User: The target is a tRNA(Ile)-lysidine synthase substrate-binding domain-containing protein from Streptomyces, possibly just one domain of it. The binder is a nanobody.

Target: MLPAAVRRRVLRRACVAAGSPPGSLFARHIEEVDRLVTDWHGQGTINLPGRVEVRRRCGNLVIRRRDEADAEH

Starting nanobody: QVQLVESGGGLVQPGGRLRLSCAASGFIFSILLWQWYRQSPGTERELVAAILGSTGASDYGDSVKGRFTISRDNAKTTVYLEMNSLKPEDTATYYCSATLPRSQYWGRGTQVTVSS

Predicted starting complex, target first:
């Protein structure tokens, strides 16, 4: 199993870059996202602060803000 | 099966620069996470850097932050580690790791030696 601390820091940075407010993004949120990598069982979309969604789709980890994607269509 | 092959290691003087590469081959649908680790004899394996395959978001171990840069090329299924301002304490075997949807793979390692 990979060292969790660095993996979780990388995941946190990705979520913040997608639009999650850092002050509202807690360890429990990152732990949920991390389980998409370490303990995949077909989990649904994880909703994070700032309308950021994280999901595992077709073997990829997809992190995006919902209203930004909707605005483009 | 997936194989990871590291390259770019060698002997370099203090203050020098090296670029490591790690190419993945075999049946690869996607790579979720790339990591570089290093280990010196008598020490624990230390995480050096990590990068998400999808977004390119990355982070570094404290001892290399500001000196090393991780990057990846999804089209070539390859991760890189650009190492600058090398110090004798960077001497180690460097290992690549790739996390795929249902599996994780490790390379055999490449030696980096920083010595005058």
């Amino acid at each position: 199993m990979l060292p969790a601390a660095v993996r979780r820091r990388v995941l946190r940075r990705a979520c913040v870059a997608a639009g999650s407010p850092p002050g509202s993004l807690f360890a429990r949120h990152i732990e949920e996202v991390d389980r998409l990598v370490t303990d995949w069982h077909g989990q649904g979309t994880i909703n994070l602060p700032g309308r950021v969604e994280v999901r595992r789709r077709c073997g990829n980890l997809v992190i995006r803000r919902r209203d930004e994607a909707d605005a483009e269509h | 099966q997936v194989q990871l092959v590291e390259s770019g290691g060698g002997l370099v003087q203090p203050g020098g620069r090296l670029r490591l590469s790690c190419a993945a081959s075999g049946f690869i649908f996607s790579i979720l996470l790339w990591q570089w680790y290093r280990q010196s004899p008598g020490t624990e394996r230390e995480l050096v850097a990590a990068i998400l395959g999808s977004t390119g978001a990355s982070d570094y171990g404290d001892s290399v932050k500001g000196r090393f840069t991780i990057s990846r090329d999804n089209a070539k299924t390859t991760v890189y580690l650009e190492m600058n301002s090398l110090k004798p304490e960077d001497t180690a075997t460097y290992y690549c790791s790739a996390t795929l949807p249902r599996s994780q793979y490790w390379g055999r390692g490449t030696q980096v030696t920083v010595s005058s």

What is the site like?

Expert: It spans the target's N-terminal loop, the helical stretch from Val6 to Ala14, Val37 to His41, and the strands and loop from Arg56 to Ile63. Numbering is sequential along each chain, not an antibody scheme. All structures and binding changes here are computed predictions rather than observations.

User: What does leucine in place of the binder's Phe29, in CDR1, do?

Expert: The starting design has no reliable pose, so its contacts are unknown. Predicted affinity holds steady, and the pose stays uncertain.

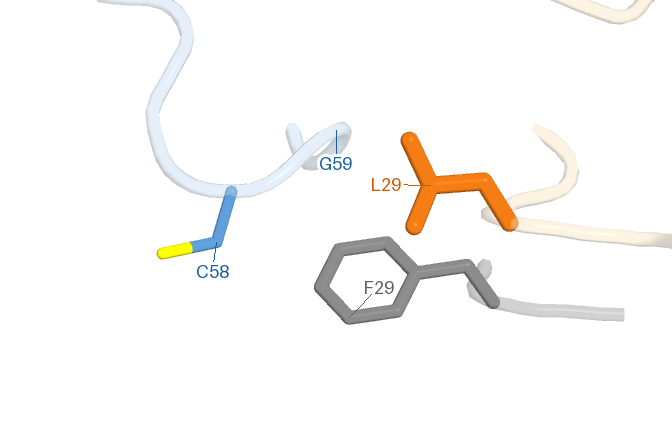
Leucine in place of Phe29 near target Cys58 and Gly59, with old side chains gray, new ones orange and the target blue. Here and below, any dashes link polar atoms that lie close in one sampled model; the text goes by what most predictions agree on, which may be fewer bonds.

User: And lysine in place of Ala50 and tryptophan in place of Asp59 in CDR2, with tyrosine in place of CDR3's Arg102?

Expert: Computed binding goes down. Neither design docks convincingly, so the cause is unclear.

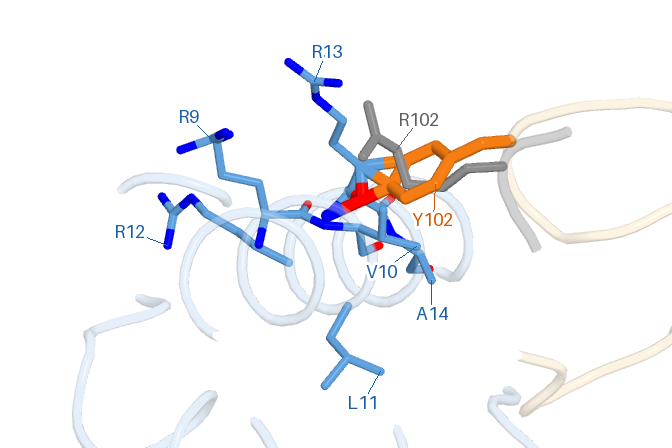
Tyrosine in place of Arg102 near target Arg9 to Ala14, with the old binder overlaid on the new pose.

User: Serine in place of Phe29?

Expert: This is expected to reduce affinity, again without a trustworthy pose to explain why.

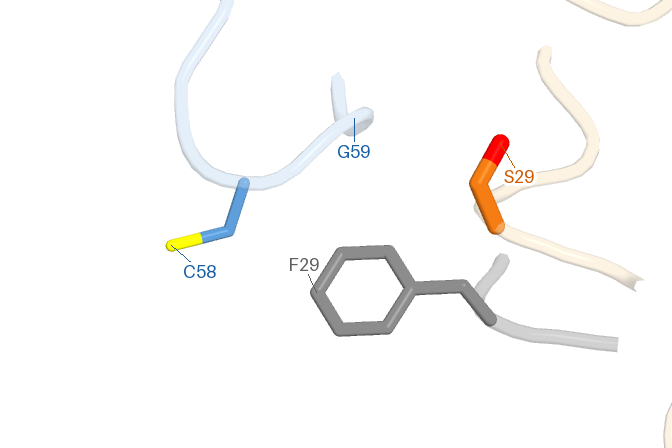
Serine in place of Phe29 near target Cys58 and Gly59.

User: What about tryptophan in place of Ala50, phenylalanine in place of Leu52 and arginine in place of Thr99?

Expert: The modelled interaction gets weaker. Placement remains uncertain, and the starting sequence is still the working design.

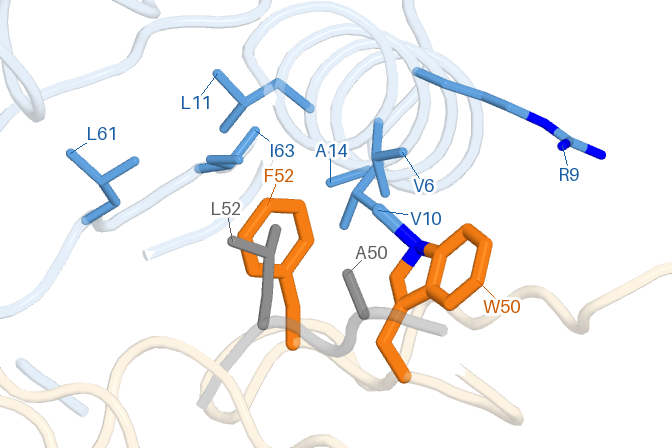
Tryptophan and phenylalanine in place of Ala50 and Leu52, near target Val6, Val10 and Leu11.

User: Phenylalanine in place of Leu33, valine in place of Ala57 and glycine in place of Pro101, one per CDR?

Expert: Predicted affinity rises sharply, and this becomes the working design. A defined pose emerges: Phe33 nestles among target Leu2, Arg7, Val10, Leu11 and Val37, Val57 rests on target Val10, Arg13 and Ala14, and Gly101's backbone hydrogen-bonds to target Arg56. Burying nonpolar surface probably helps, though this variant cannot apportion the credit.

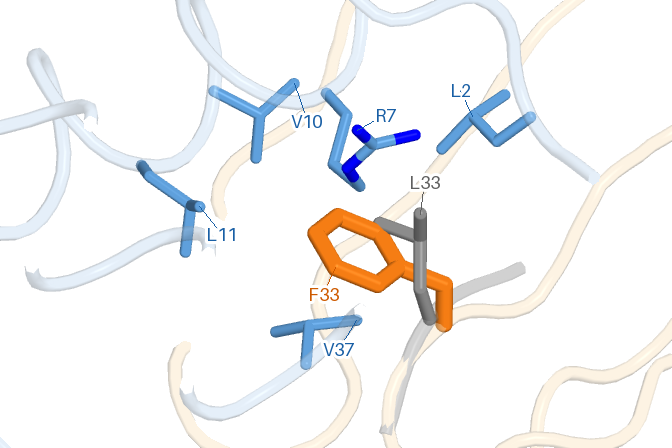
Phenylalanine in place of Leu33 among target Leu2, Arg7, Val10, Leu11 and Val37.

User: How about lysine in place of Ser30, arginine in place of Leu52 and asparagine in place of Asp59?

Expert: Ser30 hydrogen-bonds to target Gly59 and Asn60, Leu52 touches target Val10, and Asp59 meets target Val6 and forms salt bridges with Arg9 and Arg13. Computed binding drops steeply, and the pose becomes unreliable. Extra positive charge plausibly suits this arginine-rich surface poorly.

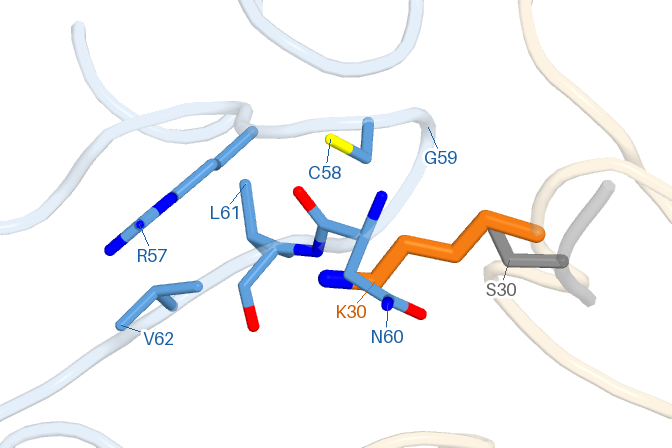
Lysine in place of Ser30 near target Gly59 and Asn60, with the variant overlaid on the earlier pose.

User: Isoleucine in place of Thr99, in CDR3?

Expert: Thr99 makes no consistent contact. The mutation is expected to enhance affinity and is kept. Ile99 reaches target Leu2, and that hydrophobic contact apparently outweighs the hydrogen bonds lost from binder Ser30 and Gln104 to the target's backbone.

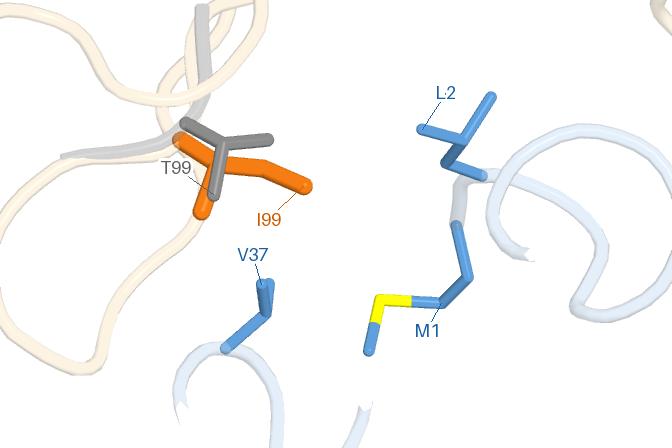
Isoleucine in place of Thr99 near target Met1, Leu2 and Val37.

User: Glutamine in place of Leu32, in CDR1?

Expert: Leu32 lies against target Val37, Arg56 and Asn60. The modelled interaction gets much weaker. Gln32 only grazes the target, and Gly101 loses its bond to target Arg56, although Ser30 and Gln104 regain theirs. Poorer packing in this setting is the likely cause.

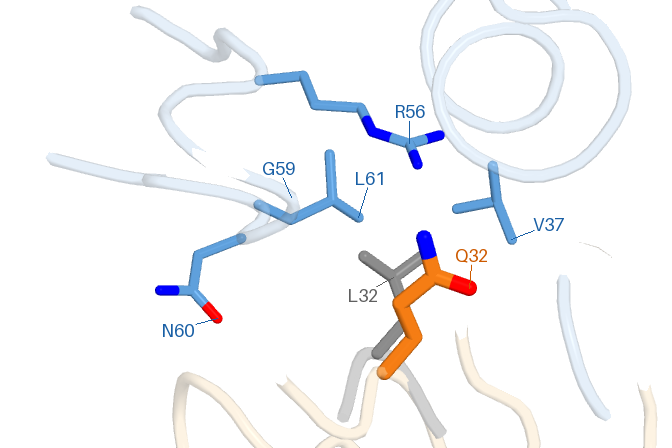
Glutamine in place of Leu32 near target Val37, Arg56 and Asn60.

User: Glycine in place of Ser30?

Expert: Ser30 now hydrogen-bonds only to target Asn60. Predicted affinity rises, so Gly30 joins the working design. It merely brushes target Cys58, Gly59 and Asn60. The contacts don't explain the gain, though glycine may let the loop settle more easily.

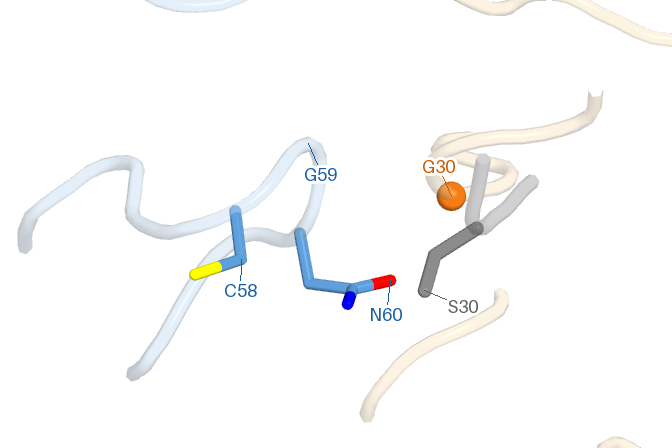
Glycine in place of Ser30 beside target Cys58, Gly59 and Asn60.

User: Now glutamine in place of Leu32, with alanine in place of Ser58 and threonine in place of Gln104?

Expert: Leu32 packs as before, Ser58's backbone bonds to target Arg13, and Gln104 touches target Met1 and bonds to Leu2's backbone. Computed binding hardly moves, and the working design stands. Ala58 keeps its bond, while Thr104 loses steady contact. This time Gln32 packs against target Val37 and Leu61 and hydrogen-bonds to Gly59's backbone, so its cost seems to depend on the surrounding sequence.

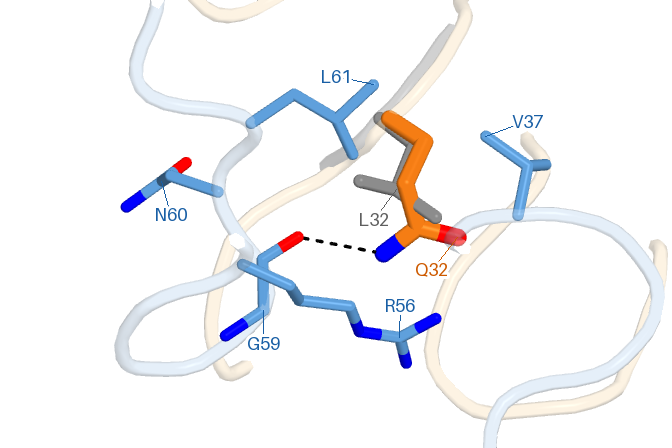
Glutamine in place of Leu32 near target Val37, Gly59 and Leu61.

User: And alanine in place of Ser58 alone?

Expert: Predicted affinity is essentially unchanged, and it isn't adopted. The bond to target Arg13 survives, presumably because it comes from the backbone and needs no hydroxyl.

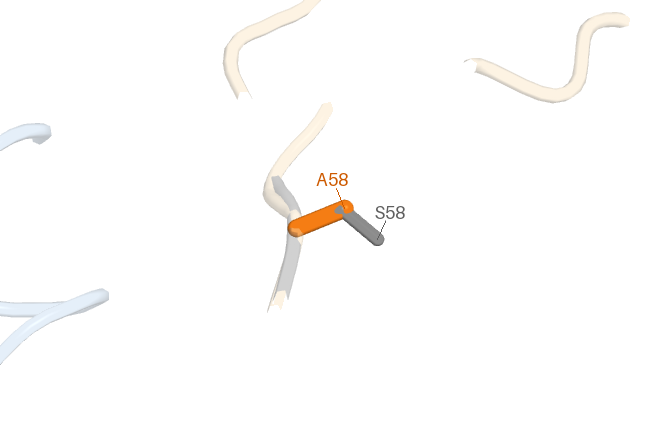
Alanine in place of Ser58, with no target residue close enough to draw.

User: What if leucine goes back in place of Phe33?

Expert: Phe33 sits among target Leu2, Arg7, Val10, Leu11 and Val37. Computed binding goes down heavily. Leu33 keeps only Arg7, and binder Tyr37 loses its hydrogen bonds to the target's N-terminal backbone. Leucine seems too small to span the hydrophobic patch the ring covers.

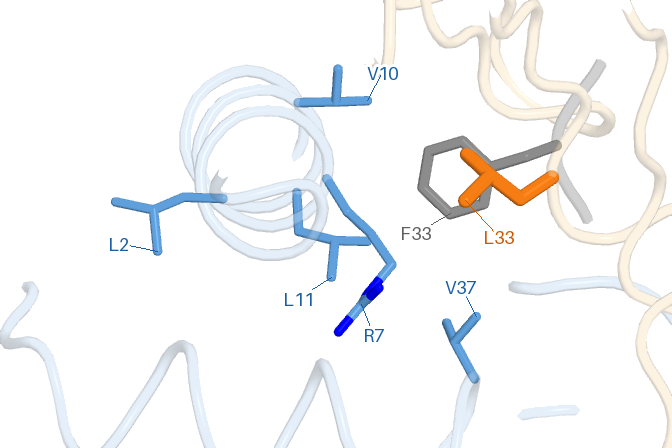
Leucine in place of Phe33 near target Leu2, Arg7, Val10, Leu11 and Val37.

User: Valine in place of Asp59?

Expert: Here Asp59 touches target Val6 and pairs with Arg9. The mutation is expected to reduce affinity greatly. Val59 packs against target Arg9, Val10 and Arg13 but cannot form a salt bridge, which suggests the negative charge matters. Binder Tyr37 and Val57 also lose contacts.

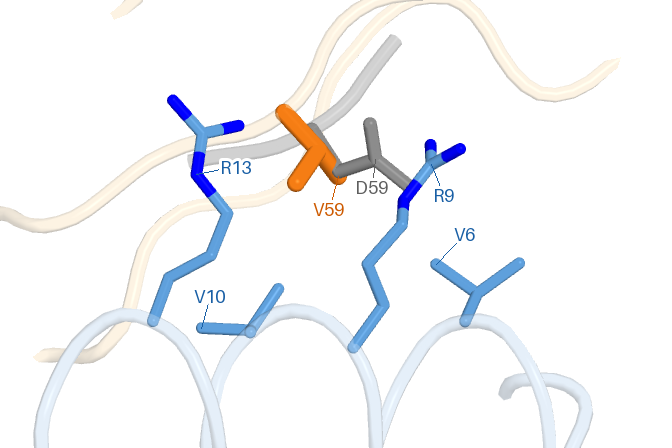
Valine in place of Asp59 near target Val6, Arg9, Val10 and Arg13.

User: Valine in place of Phe29, together with alanine in place of Ser58 and threonine in place of Gln104?

Expert: Phe29 skims target Cys58 to Asn60, Ser58 bonds to target Arg13, and Gln104 contacts target Met1 and Leu2. The modelled interaction gets stronger, and all three are carried forward. Val29 also just skims that loop, Ala58 retains the backbone bond, and Thr104 only brushes Met1. These contacts offer no clear reason, and no single mutation can be credited.

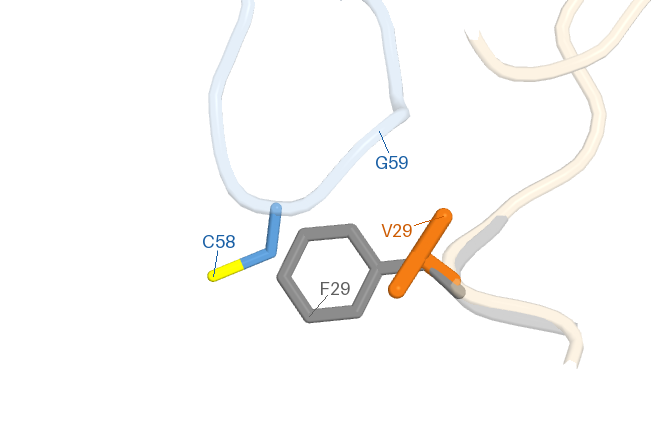
Valine in place of Phe29 near target Cys58 and Gly59.

User: Isoleucine in place of Phe33?

Expert: Phe33 still covers its hydrophobic patch. Predicted affinity falls a long way. Like leucine, Ile33 reaches only target Arg7, and binder Ile99 comes off target Leu2. Being hydrophobic is apparently not enough without the ring's size and shape.

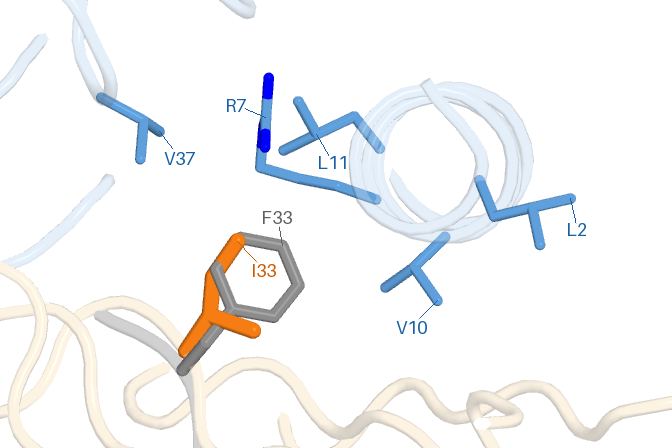
Isoleucine in place of Phe33 near target Leu2, Arg7, Val10, Leu11 and Val37.

User: Glutamine in place of Ile31, tryptophan in place of Leu32 and leucine in place of Ala58?

Expert: Ile31 grazes target Gly59 and Asn60, Leu32 rests on target Val37, Arg56 and Asn60, and Ala58 bonds to target Arg13. Computed binding plunges, and no dependable pose remains. Tryptophan may crowd the interface, but the other mutations could also be responsible.

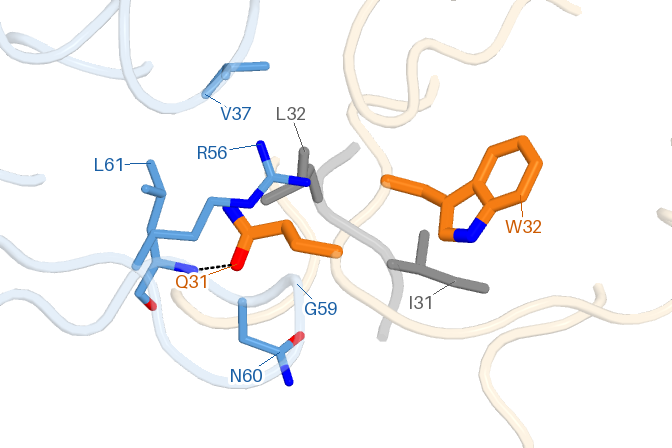
Glutamine and tryptophan in place of Ile31 and Leu32, near target Val37, Arg56 and Asn60.

User: Leucine in place of Val57?

Expert: Val57 contacts target Val10, Arg13 and Ala14. The modelled interaction stays about level, so valine remains. Leu57 gives up Val10, which binder Leu52 picks up, perhaps compensating. Asp59's salt bridge to target Arg13 also goes, without evident cost.

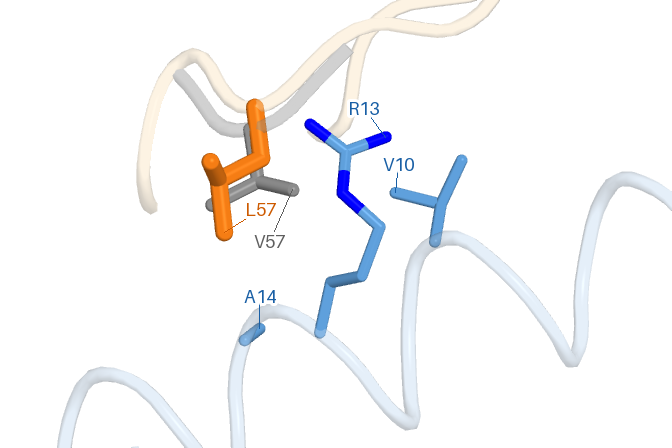
Leucine in place of Val57 near target Val10, Arg13 and Ala14.

User: And isoleucine in place of each of Leu32, Phe33 and Val57?

Expert: Leu32 and Phe33 share target Val37, while Phe33 and Val57 share target Val10. Predicted affinity falls. The pose shifts: Ile32 adds target Leu61, Ile33 holds only Arg7, and Ile57 loses Val10. Binder Gln35, Leu47 and Ala50 all leave target Leu2. Losing the ring probably contributes, given the single mutations at 33.

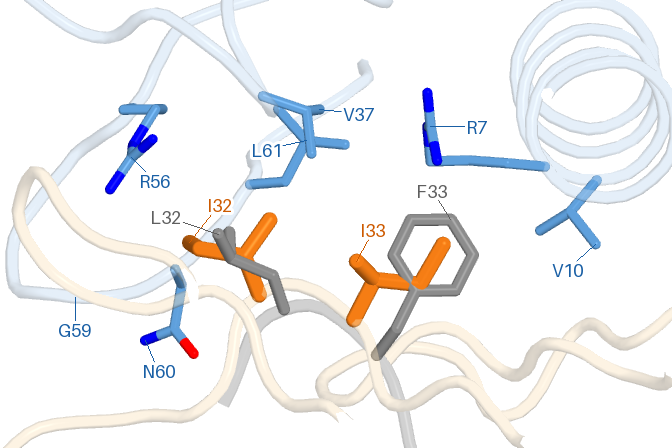
Isoleucine in place of Leu32 and Phe33, near target Arg7, Val10, Val37 and Arg56.

User: Which design is best overall, and what does this target want?

Expert: The best carries Val29, Gly30, Phe33, Val57, Ala58, Ile99, Gly101 and Thr104. It has a confidently modelled interface and far higher predicted affinity than the start.

Final design: QVQLVESGGGLVQPGGRLRLSCAASGFIVGILFWQWYRQSPGTERELVAAILGSTGVADYGDSVKGRFTISRDNAKTTVYLEMNSLKPEDTATYYCSAILGRSTYWGRGTQVTVSS

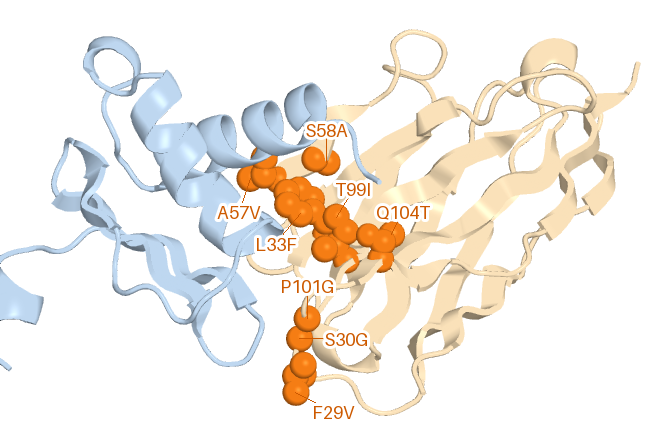
The final complex, with the target pale blue, the binder pale orange and side chains that differ from the start as orange spheres.

The predictions favor a hydrophobic core with polar contacts around it. Binder position 33 wants phenylalanine against target Leu2, Arg7, Val10, Leu11 and Val37. Leucine suits 32, valine or leucine suits 57, and isoleucine at 99 joins binder Gln35, Leu47 and Ala50 around target Leu2. Position 59 favors aspartate, facing target Arg9 and Arg13, and 30 favors glycine over serine. Binder positions 58 and 101 hydrogen-bond through their backbones to target Arg13 and Arg56.

The predictions argue against smaller aliphatic residues at 33 and against losing the acid at 59. Glutamine at 32 is risky. Added positive charge and extra bulk near the core also look unfavorable, though that evidence comes only from combined mutations.